# Shaping a nanobody against Vibrio DNA polymerase III subunit psi

Let's start with a tryptophan. It sits on a helix near the end of our target, the psi subunit of Vibrio DNA polymerase III, with arginines a turn away. Our binder is a nanobody, numbered straight along its chain rather than by an antibody convention. Every structure here is computed, and every change in binding is a prediction, with nothing measured.

The target: MSQSFGSYLHEMGIQPWELIHPERMLGVQSAKLELPQKCCLLLVTDKALRDADLSFFERILATFDVTLDQVCRVTPDNFVLVELSTIEWVWFAGCSAQQHNLSKQLISPYVEEINGNTQHRRELWQQICAYRGQQ

The starting nanobody: QVQLVESGGGLVQPGGSLRLSCVDSRSISDTYYLNWYRQAPGKERELVAALDPDGIAKYADSVKGRFTISRDNAKNTVYLQMRDLKPEDTAVYYCNLLDIDTMILSPWGQGTQVTVSS

In silico complex, binder last:
Amino acid sequence: MSQSFGSYLHEMGIQPWELIHPERMLGVQSAKLELPQKCCLLLVTDKALRDADLSFFERILATFDVTLDQVCRVTPDNFVLVELSTIEWVWFAGCSAQQHNLSKQLISPYVEEINGNTQHRRELWQQICAYRGQQ
Amino acid sequence: QVQLVESGGGLVQPGGSLRLSCVDSRSISDTYYLNWYRQAPGKERELVAALDPDGIAKYADSVKGRFTISRDNAKNTVYLQMRDLKPEDTAVYYCNLLDIDTMILSPWGQGTQVTVSS
């Protein structure tokens, strides 16, 4: 299995143990992990995308003018640790939405479940089409 | 590749009506989402109307009650009937289609200009 898709989505795979006790480090309580400047969509999910779903995922991204190299992935547990200053879109896939101040949000099942289910694709498109034309 | 062609725009007085058309050389499937967008000078492109595969229409709040999206499958045409036009409706209007099975969205066409002025 190639890791090329995983590398795009795993660039910001944040593990809780990497930042075990930030509150114990003086002046770190508000510290956040920075994302690459080109990252404009944050995919929040605890399930890595399979290579088989890569083309489908790219087609979804194209509907709102995003490319794979603009995507970063974090787990739901690590979402609070990430600086969102470069992020235009947040996508909660297979998890509950979390609070944030971004104006563009998508909520869905896991990407593989969207690929296999027409009703999930319809529900995702309804969210996307409300934002289409803002870029 | 397939390209949608918009037409029916023009210059109209406030309160007037126009019907925009969007033609595809291939059949418009009952499984496609059909959408109309508009872009005014200096503004972002915005969705104005959408028609889902079950025939349920959705509209931007700014056009509800004035615009109607419809389709004619025999003519492979999507329509946007615009009534009670206002100066703020002045924009280039675009249509597109989404194939929900593949998540492929049609490319943008040239659009058709609608100008509402007294």

That tryptophan is the target's W125, and the arginines are R121 and R122. A second target helix contributes F56, R59, I60 and T63. Each round edits the reference, meaning the best design so far.

## Round 1: D101→E

D101→E, in the binder's CDR3: no real change in predicted binding. Aspartate forms a salt bridge with the target's R121, and the longer glutamate does the same. Either acid apparently serves, and the starting design stays the reference.

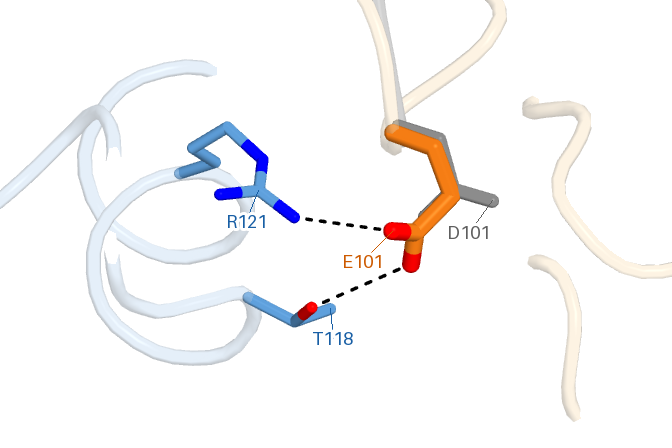
D101→E beside T118 and R121, with the old side chain gray, the new one orange and target residues blue. In every panel, a dashed line is a polar contact in that particular model; some don't hold up in repeat predictions, and the text doesn't count them.

## Round 2: I100→Q

The I100→Q variant's predicted grip is far looser than before. In CDR3, isoleucine lies against the target's R121 and R122, while its backbone hydrogen-bonds to R121. With glutamine, no reliable complex emerges. Arginines have greasy stems beneath their charged tips, and these probably suit a nonpolar neighbor.

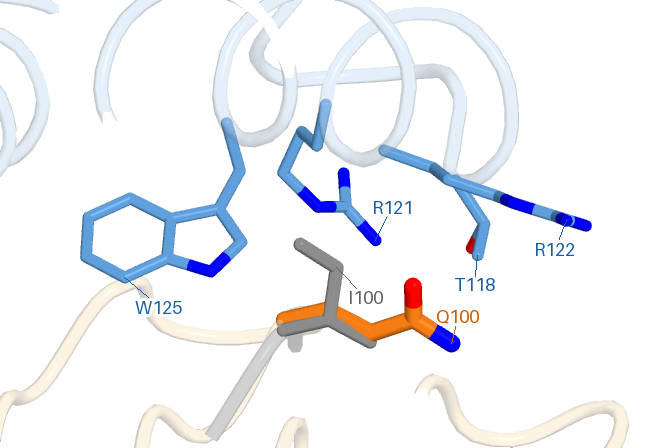
I100→Q with the target's T118, R121, R122 and W125.

## Round 3: Y33→K

Note that Y33→K, in CDR1, is expected to weaken the complex greatly. Tyrosine rests against the target's R122 and W125, whereas the lysine variant finds no convincing placement. Losing the ring and putting positive charge beside an arginine could both hurt.

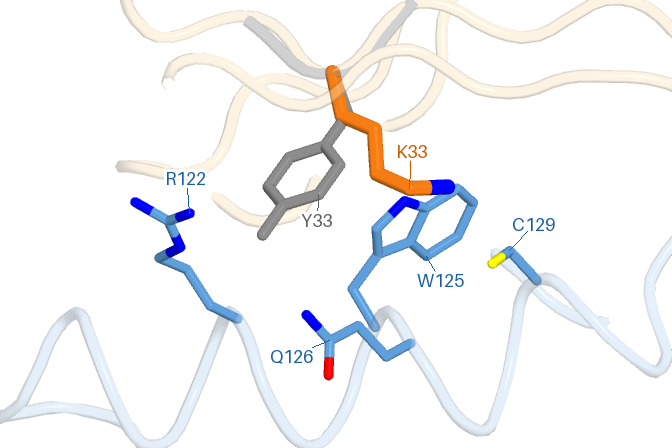
Y33→K laid onto the earlier design's pose, with the target's R122, W125, Q126 and C129.

## Round 4: M103→V

M103→V, in CDR3: a much worse binder, by prediction. Methionine reaches between the target's helices to F56, I60 and R121. With valine the binding mode becomes uncertain, plausibly because it is too short to fill that space.

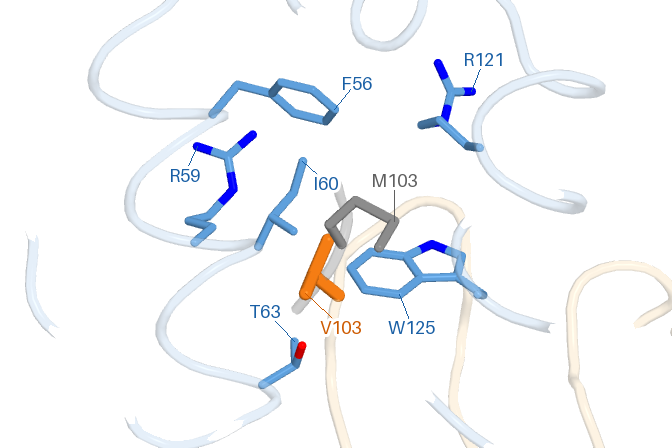
M103→V among the target's F56, R59, I60, T63, R121 and W125.

## Round 5: P53→Q

The P53→Q variant's modelled grip is tighter than before. In CDR2, proline simply touches the target's R122. Glutamine keeps that contact and adds a hydrogen bond, its amide oxygen being a natural partner for arginine.

Elsewhere, the binder's Y33 gains packing and a hydrogen bond with Q126, and its Y37 bonds to the backbone of C129, so the benefit may be distributed. This becomes the reference.

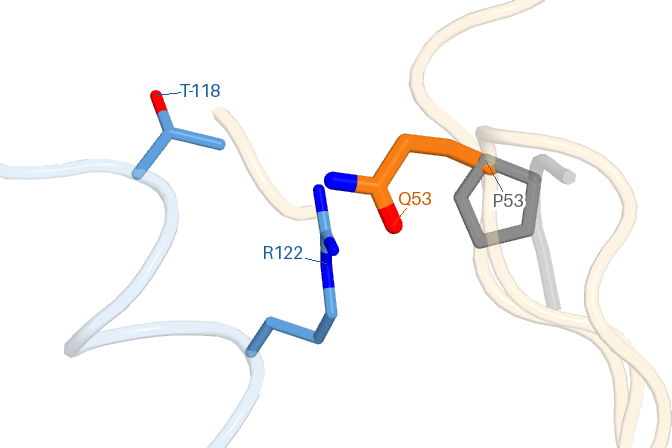
P53→Q beside the target's T118 and R122.

## Round 6: T102→L

We expect T102→L, in CDR3, to weaken the complex sharply. Yet leucine retains threonine's backbone hydrogen bond to the target's R59, and the binder's E44 even picks up Q135. The contacts don't explain this loss. We keep threonine.

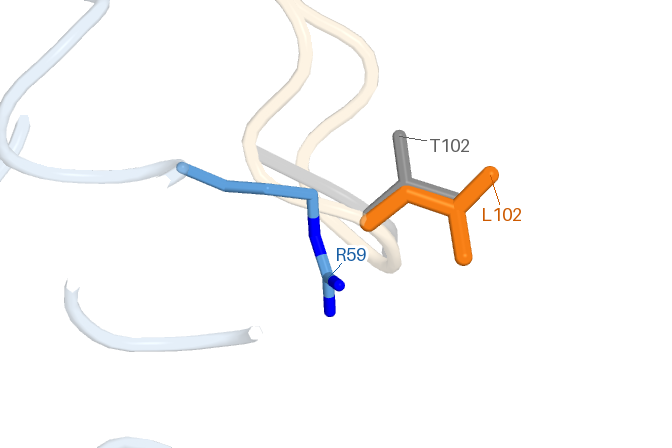
T102→L beside the target's R59.

## Round 7: Y33→R

Y33→R: a far worse predicted binder. Tyrosine now engages the target's Q126 as well as R122 and W125, and with arginine the model cannot settle on a complex. As with lysine, a positive charge seems a poor substitute for this ring.

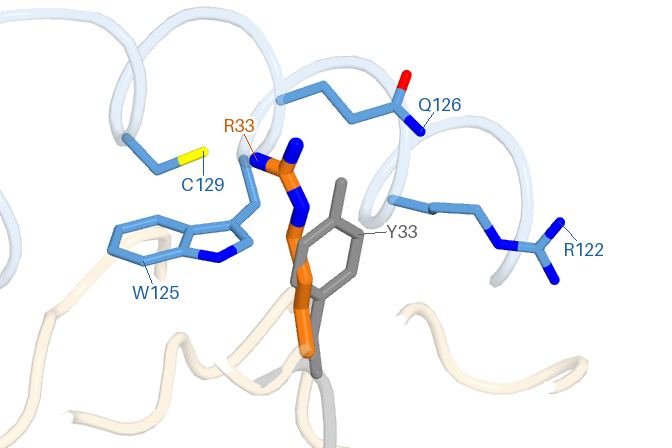
Y33→R laid onto the earlier design's pose, with the target's R122, W125, Q126 and C129.

## Round 8: I100→P

The I100→P variant's computed grip is much looser, with no dependable docking. Proline is nonpolar, but it constrains the backbone and lacks an amide hydrogen. It probably cannot reproduce isoleucine's fit against the target's R121 and R122, and it may disturb the backbone bond to R121.

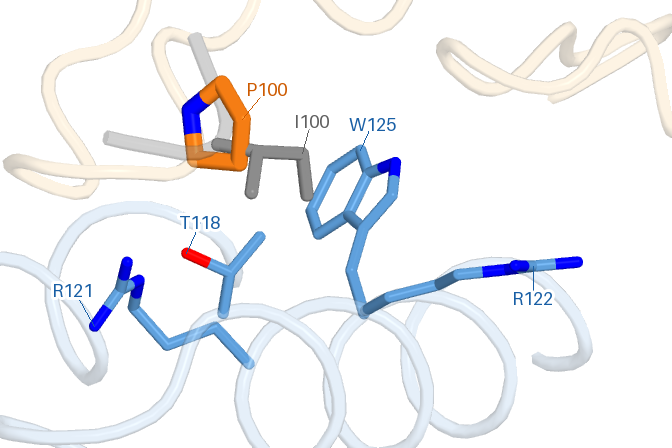
I100→P with the target's T118, R121, R122 and W125.

## Round 9: L105→Y

Note that L105→Y, in CDR3, is predicted to weaken the complex severely. Leucine nestles against the target's T63 and W125, while the tyrosine variant has no trustworthy placement. A longer, rigid ring with a polar tip may not fit there.

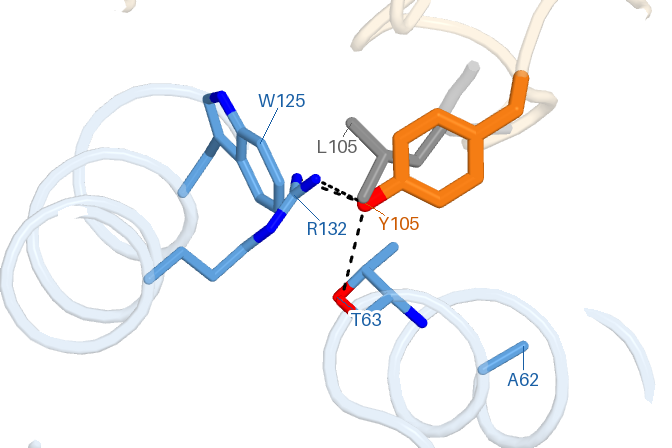
L105→Y with the target's A62, T63, W125 and R132.

## Round 10: L98→Y

L98→Y, also in CDR3: a much poorer binder in the prediction. This leucine, too, leans on the target's W125, and again tyrosine leaves the complex unresolved. Aromatic rings often pair well with tryptophan, but I suspect there is too little room.

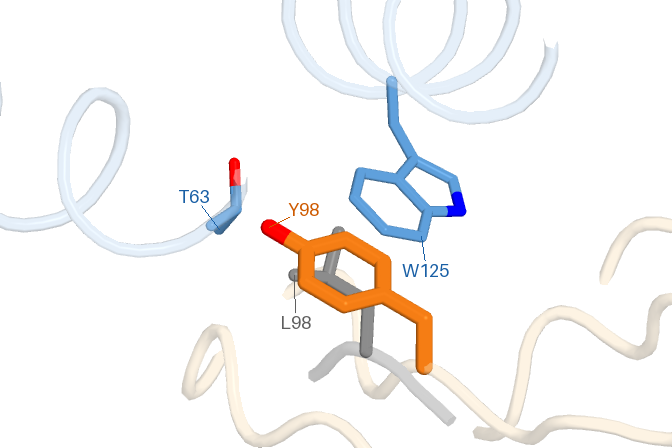
L98→Y with the target's T63 and W125.

## Round 11: Y33→E

The Y33→E variant's expected grip is looser than before. Glutamate forms a salt bridge with the target's R122 and still touches W125. However, tyrosine's contacts with Q126 go, as does the bond from the binder's Y37 to C129. The loss is milder than with the positive residues, which suggests that complementary charge only partly compensates for the ring.

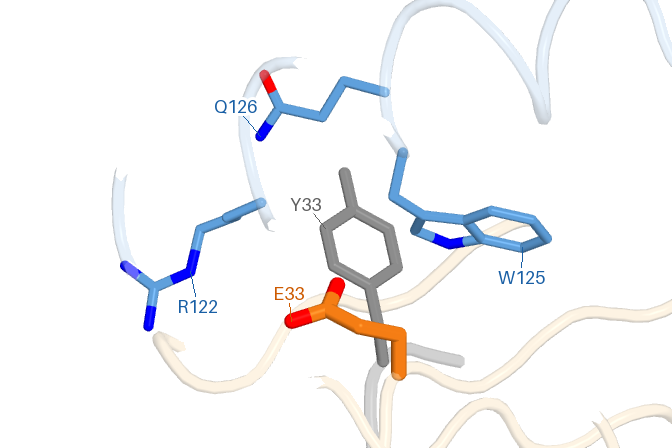
Y33→E with the target's R122, W125 and Q126.

## Round 12: D52→E

Expect D52→E, in CDR2, to weaken the complex considerably. Aspartate sits against the target's R122, whereas glutamate only grazes Q126. The binder's D54 also loses its salt bridge with R122, and Y33 loses Q126. One extra methylene seems to upset the whole neighborhood.

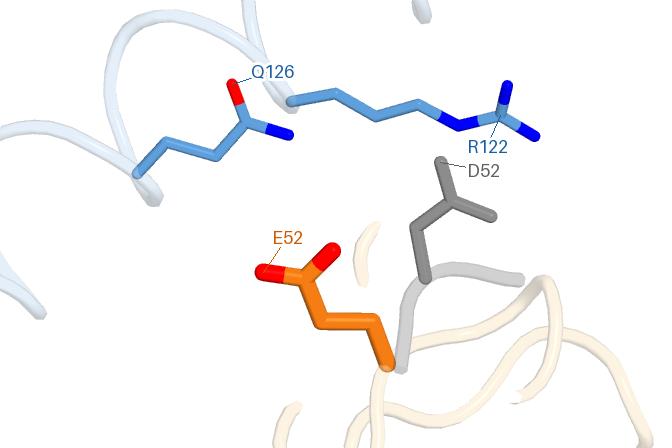
D52→E with the target's R122 and Q126.

## Round 13: N35→W and D52→E

N35→W with D52→E: a far worse binder, as modelled. In the reference, CDR1's N35 touches and hydrogen-bonds to the target's W125, while D52 meets R122. The variant cannot be placed with confidence. Tryptophan may crowd the site, but D52→E is damaging alone, so we can't judge N35→W separately.

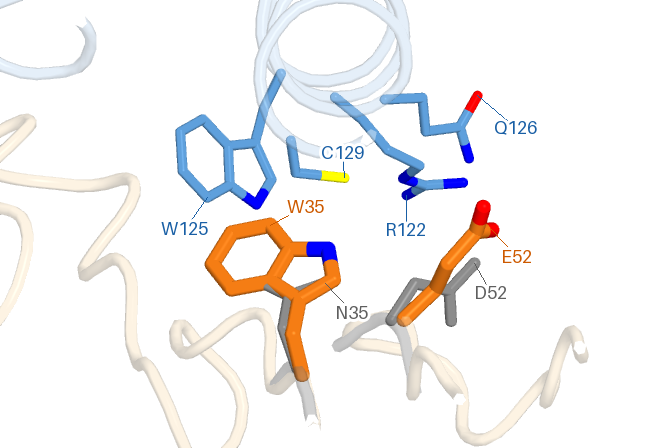
N35→W and D52→E laid onto the earlier design's pose, with the target's R122, W125, Q126 and C129.

## Round 14: I100→E and D101→Y

With I100→E and D101→Y, the predicted grip is far looser, and no credible arrangement appears. The pair removes both isoleucine's nonpolar contact with the target's arginines and aspartate's salt bridge to R121. Moving the acid one position along evidently doesn't compensate, though we can't divide the blame.

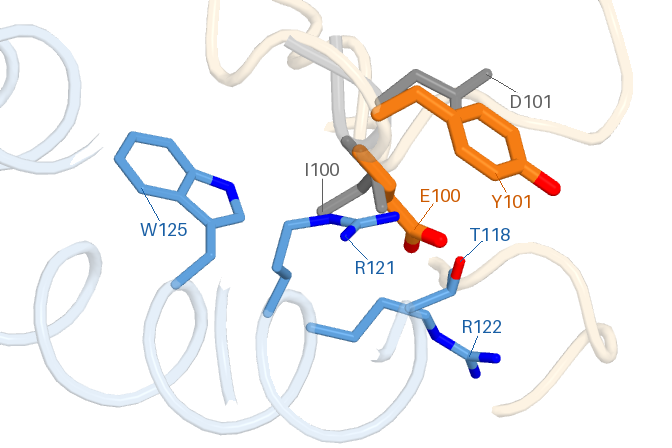
I100→E and D101→Y with the target's T118, R121, R122 and W125.

## Round 15: M103→F

Note that M103→F is expected to strengthen the complex. Phenylalanine keeps methionine's contacts with the target's F56, I60 and R121, and adds T63, L124, W125 and I128. Taken with the valine result, this suggests a hydrophobic pocket that rewards being filled. We carry F103 forward alongside Q53.

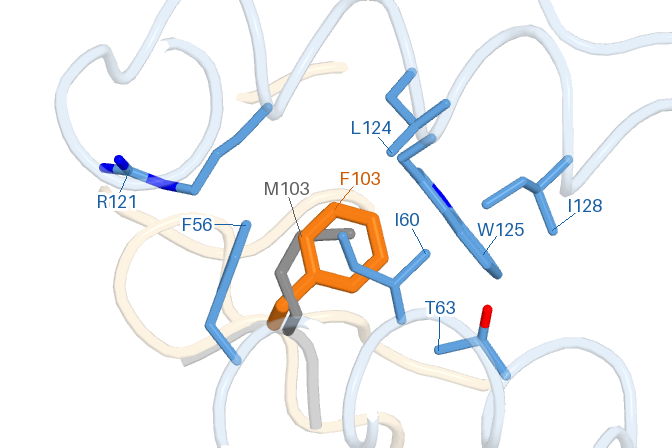
M103→F among the target's F56, I60, T63, R121, L124, W125 and I128.

## Round 16: A57→P and D101→E

A57→P with D101→E: a better predicted binder. Position 57, in CDR2, has no lasting target contact either way. At 101, the salt bridge to the target's R121 fades to a glancing touch. Meanwhile, the binder's framework residues E44 and W108 gain contacts with R132 and Q135, respectively.

These contacts don't clearly explain the gain. Proline might stiffen the loop, and D101→E alone is neutral in round 1, but that is a different background, so neither edit earns sole credit. Both enter the reference.

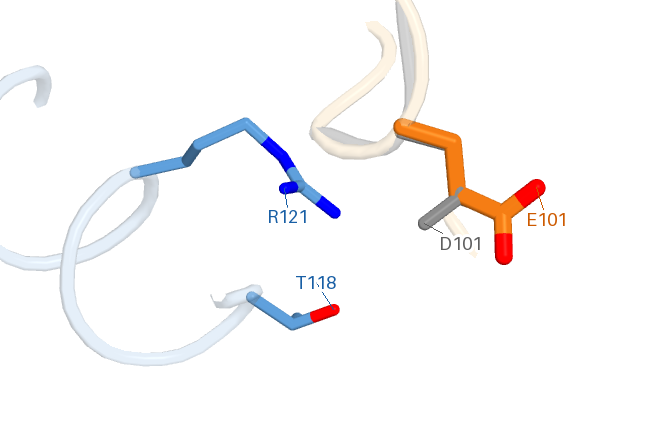
D101→E beside the target's T118 and R121.

## Round 17: Y33→W and L98→F

The grip computed for Y33→W with L98→F is much looser than before. Tryptophan still meets the target's R122, W125 and Q126, and phenylalanine still meets W125. But the binder's N35 loses its packing against W125, and contacts around R132 reshuffle. The larger rings may crowd the tryptophan, though neither edit is tested alone.

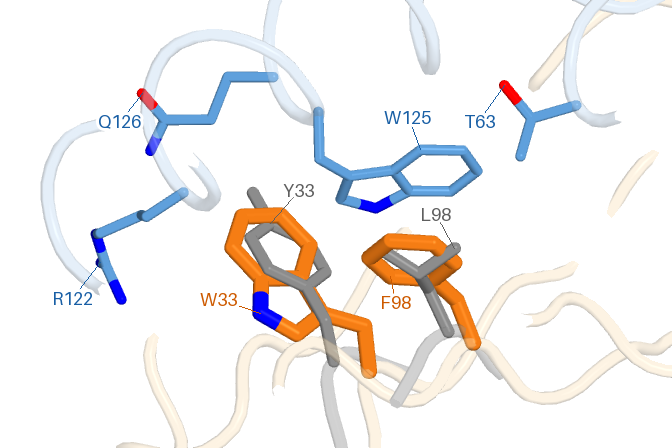
Y33→W and L98→F with the target's T63, R122, W125 and Q126.

## Round 18: Y33→D

Y33→D is predicted to weaken the complex greatly. Of tyrosine's target partners, aspartate keeps W125 but loses R122 and Q126. The binder's N35 also slips from W125, and its F103 from L124. Aspartate seems too short either to cover the ring's surface or to form glutamate's salt bridge.

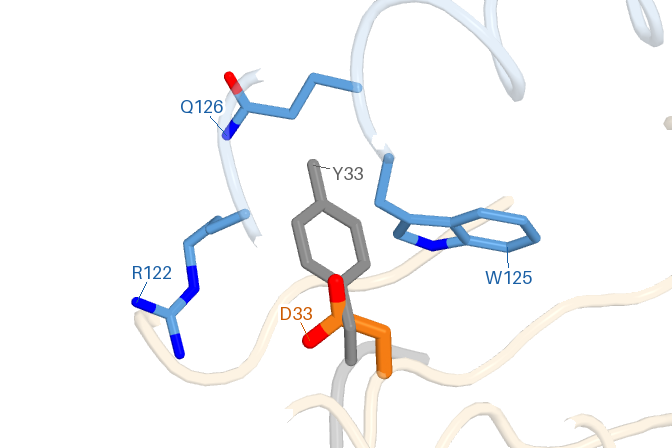
Y33→D with the target's R122, W125 and Q126.

## The final design

The best design overall comes from round 16 and carries P53→Q, A57→P, D101→E and M103→F. It is predicted to bind far better than the start, with a confidently modelled interface.

Its sequence: QVQLVESGGGLVQPGGSLRLSCVDSRSISDTYYLNWYRQAPGKERELVAALDQDGIPKYADSVKGRFTISRDNAKNTVYLQMRDLKPEDTAVYYCNLLDIETFILSPWGQGTQVTVSS

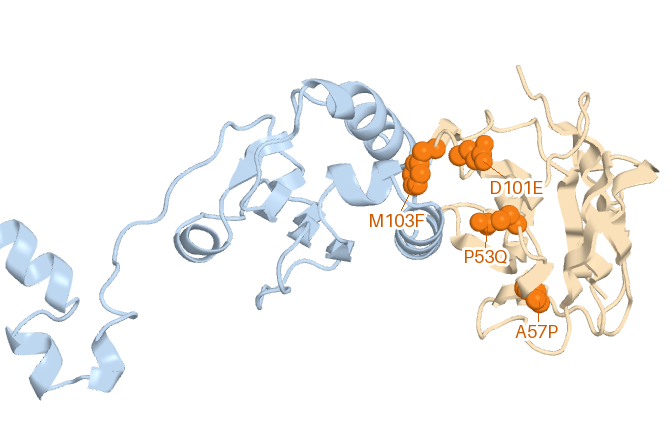
The final complex, with the target pale blue, the binder pale orange and side chains that differ from the start as orange spheres.

## What this target wants

So what do the predictions favor? First, a large hydrophobic side chain in the pocket between the target's helices: phenylalanine at binder position 103 beats methionine, and valine fares badly. Second, a close fit around the target's W125, supplied by the binder's Y33, N35, L98 and L105.

Third, the target's R121 and R122 appear to want both nonpolar and polar partners. The binder's I100 lies along them, while D52, Q53 and D54 surround R122. Position 101 accepts either acid, and the best design does without its salt bridge. At the edges, the binder's T102 and R45 make backbone hydrogen bonds to R59 and G133, and its E46 pairs with R132.

The predictions argue against charge at 33, tyrosine at 98 or 105, glutamine or proline at 100, leucine at 102 and a longer acid at 52. They favor filling the pocket while preserving the snug fit around that tryptophan.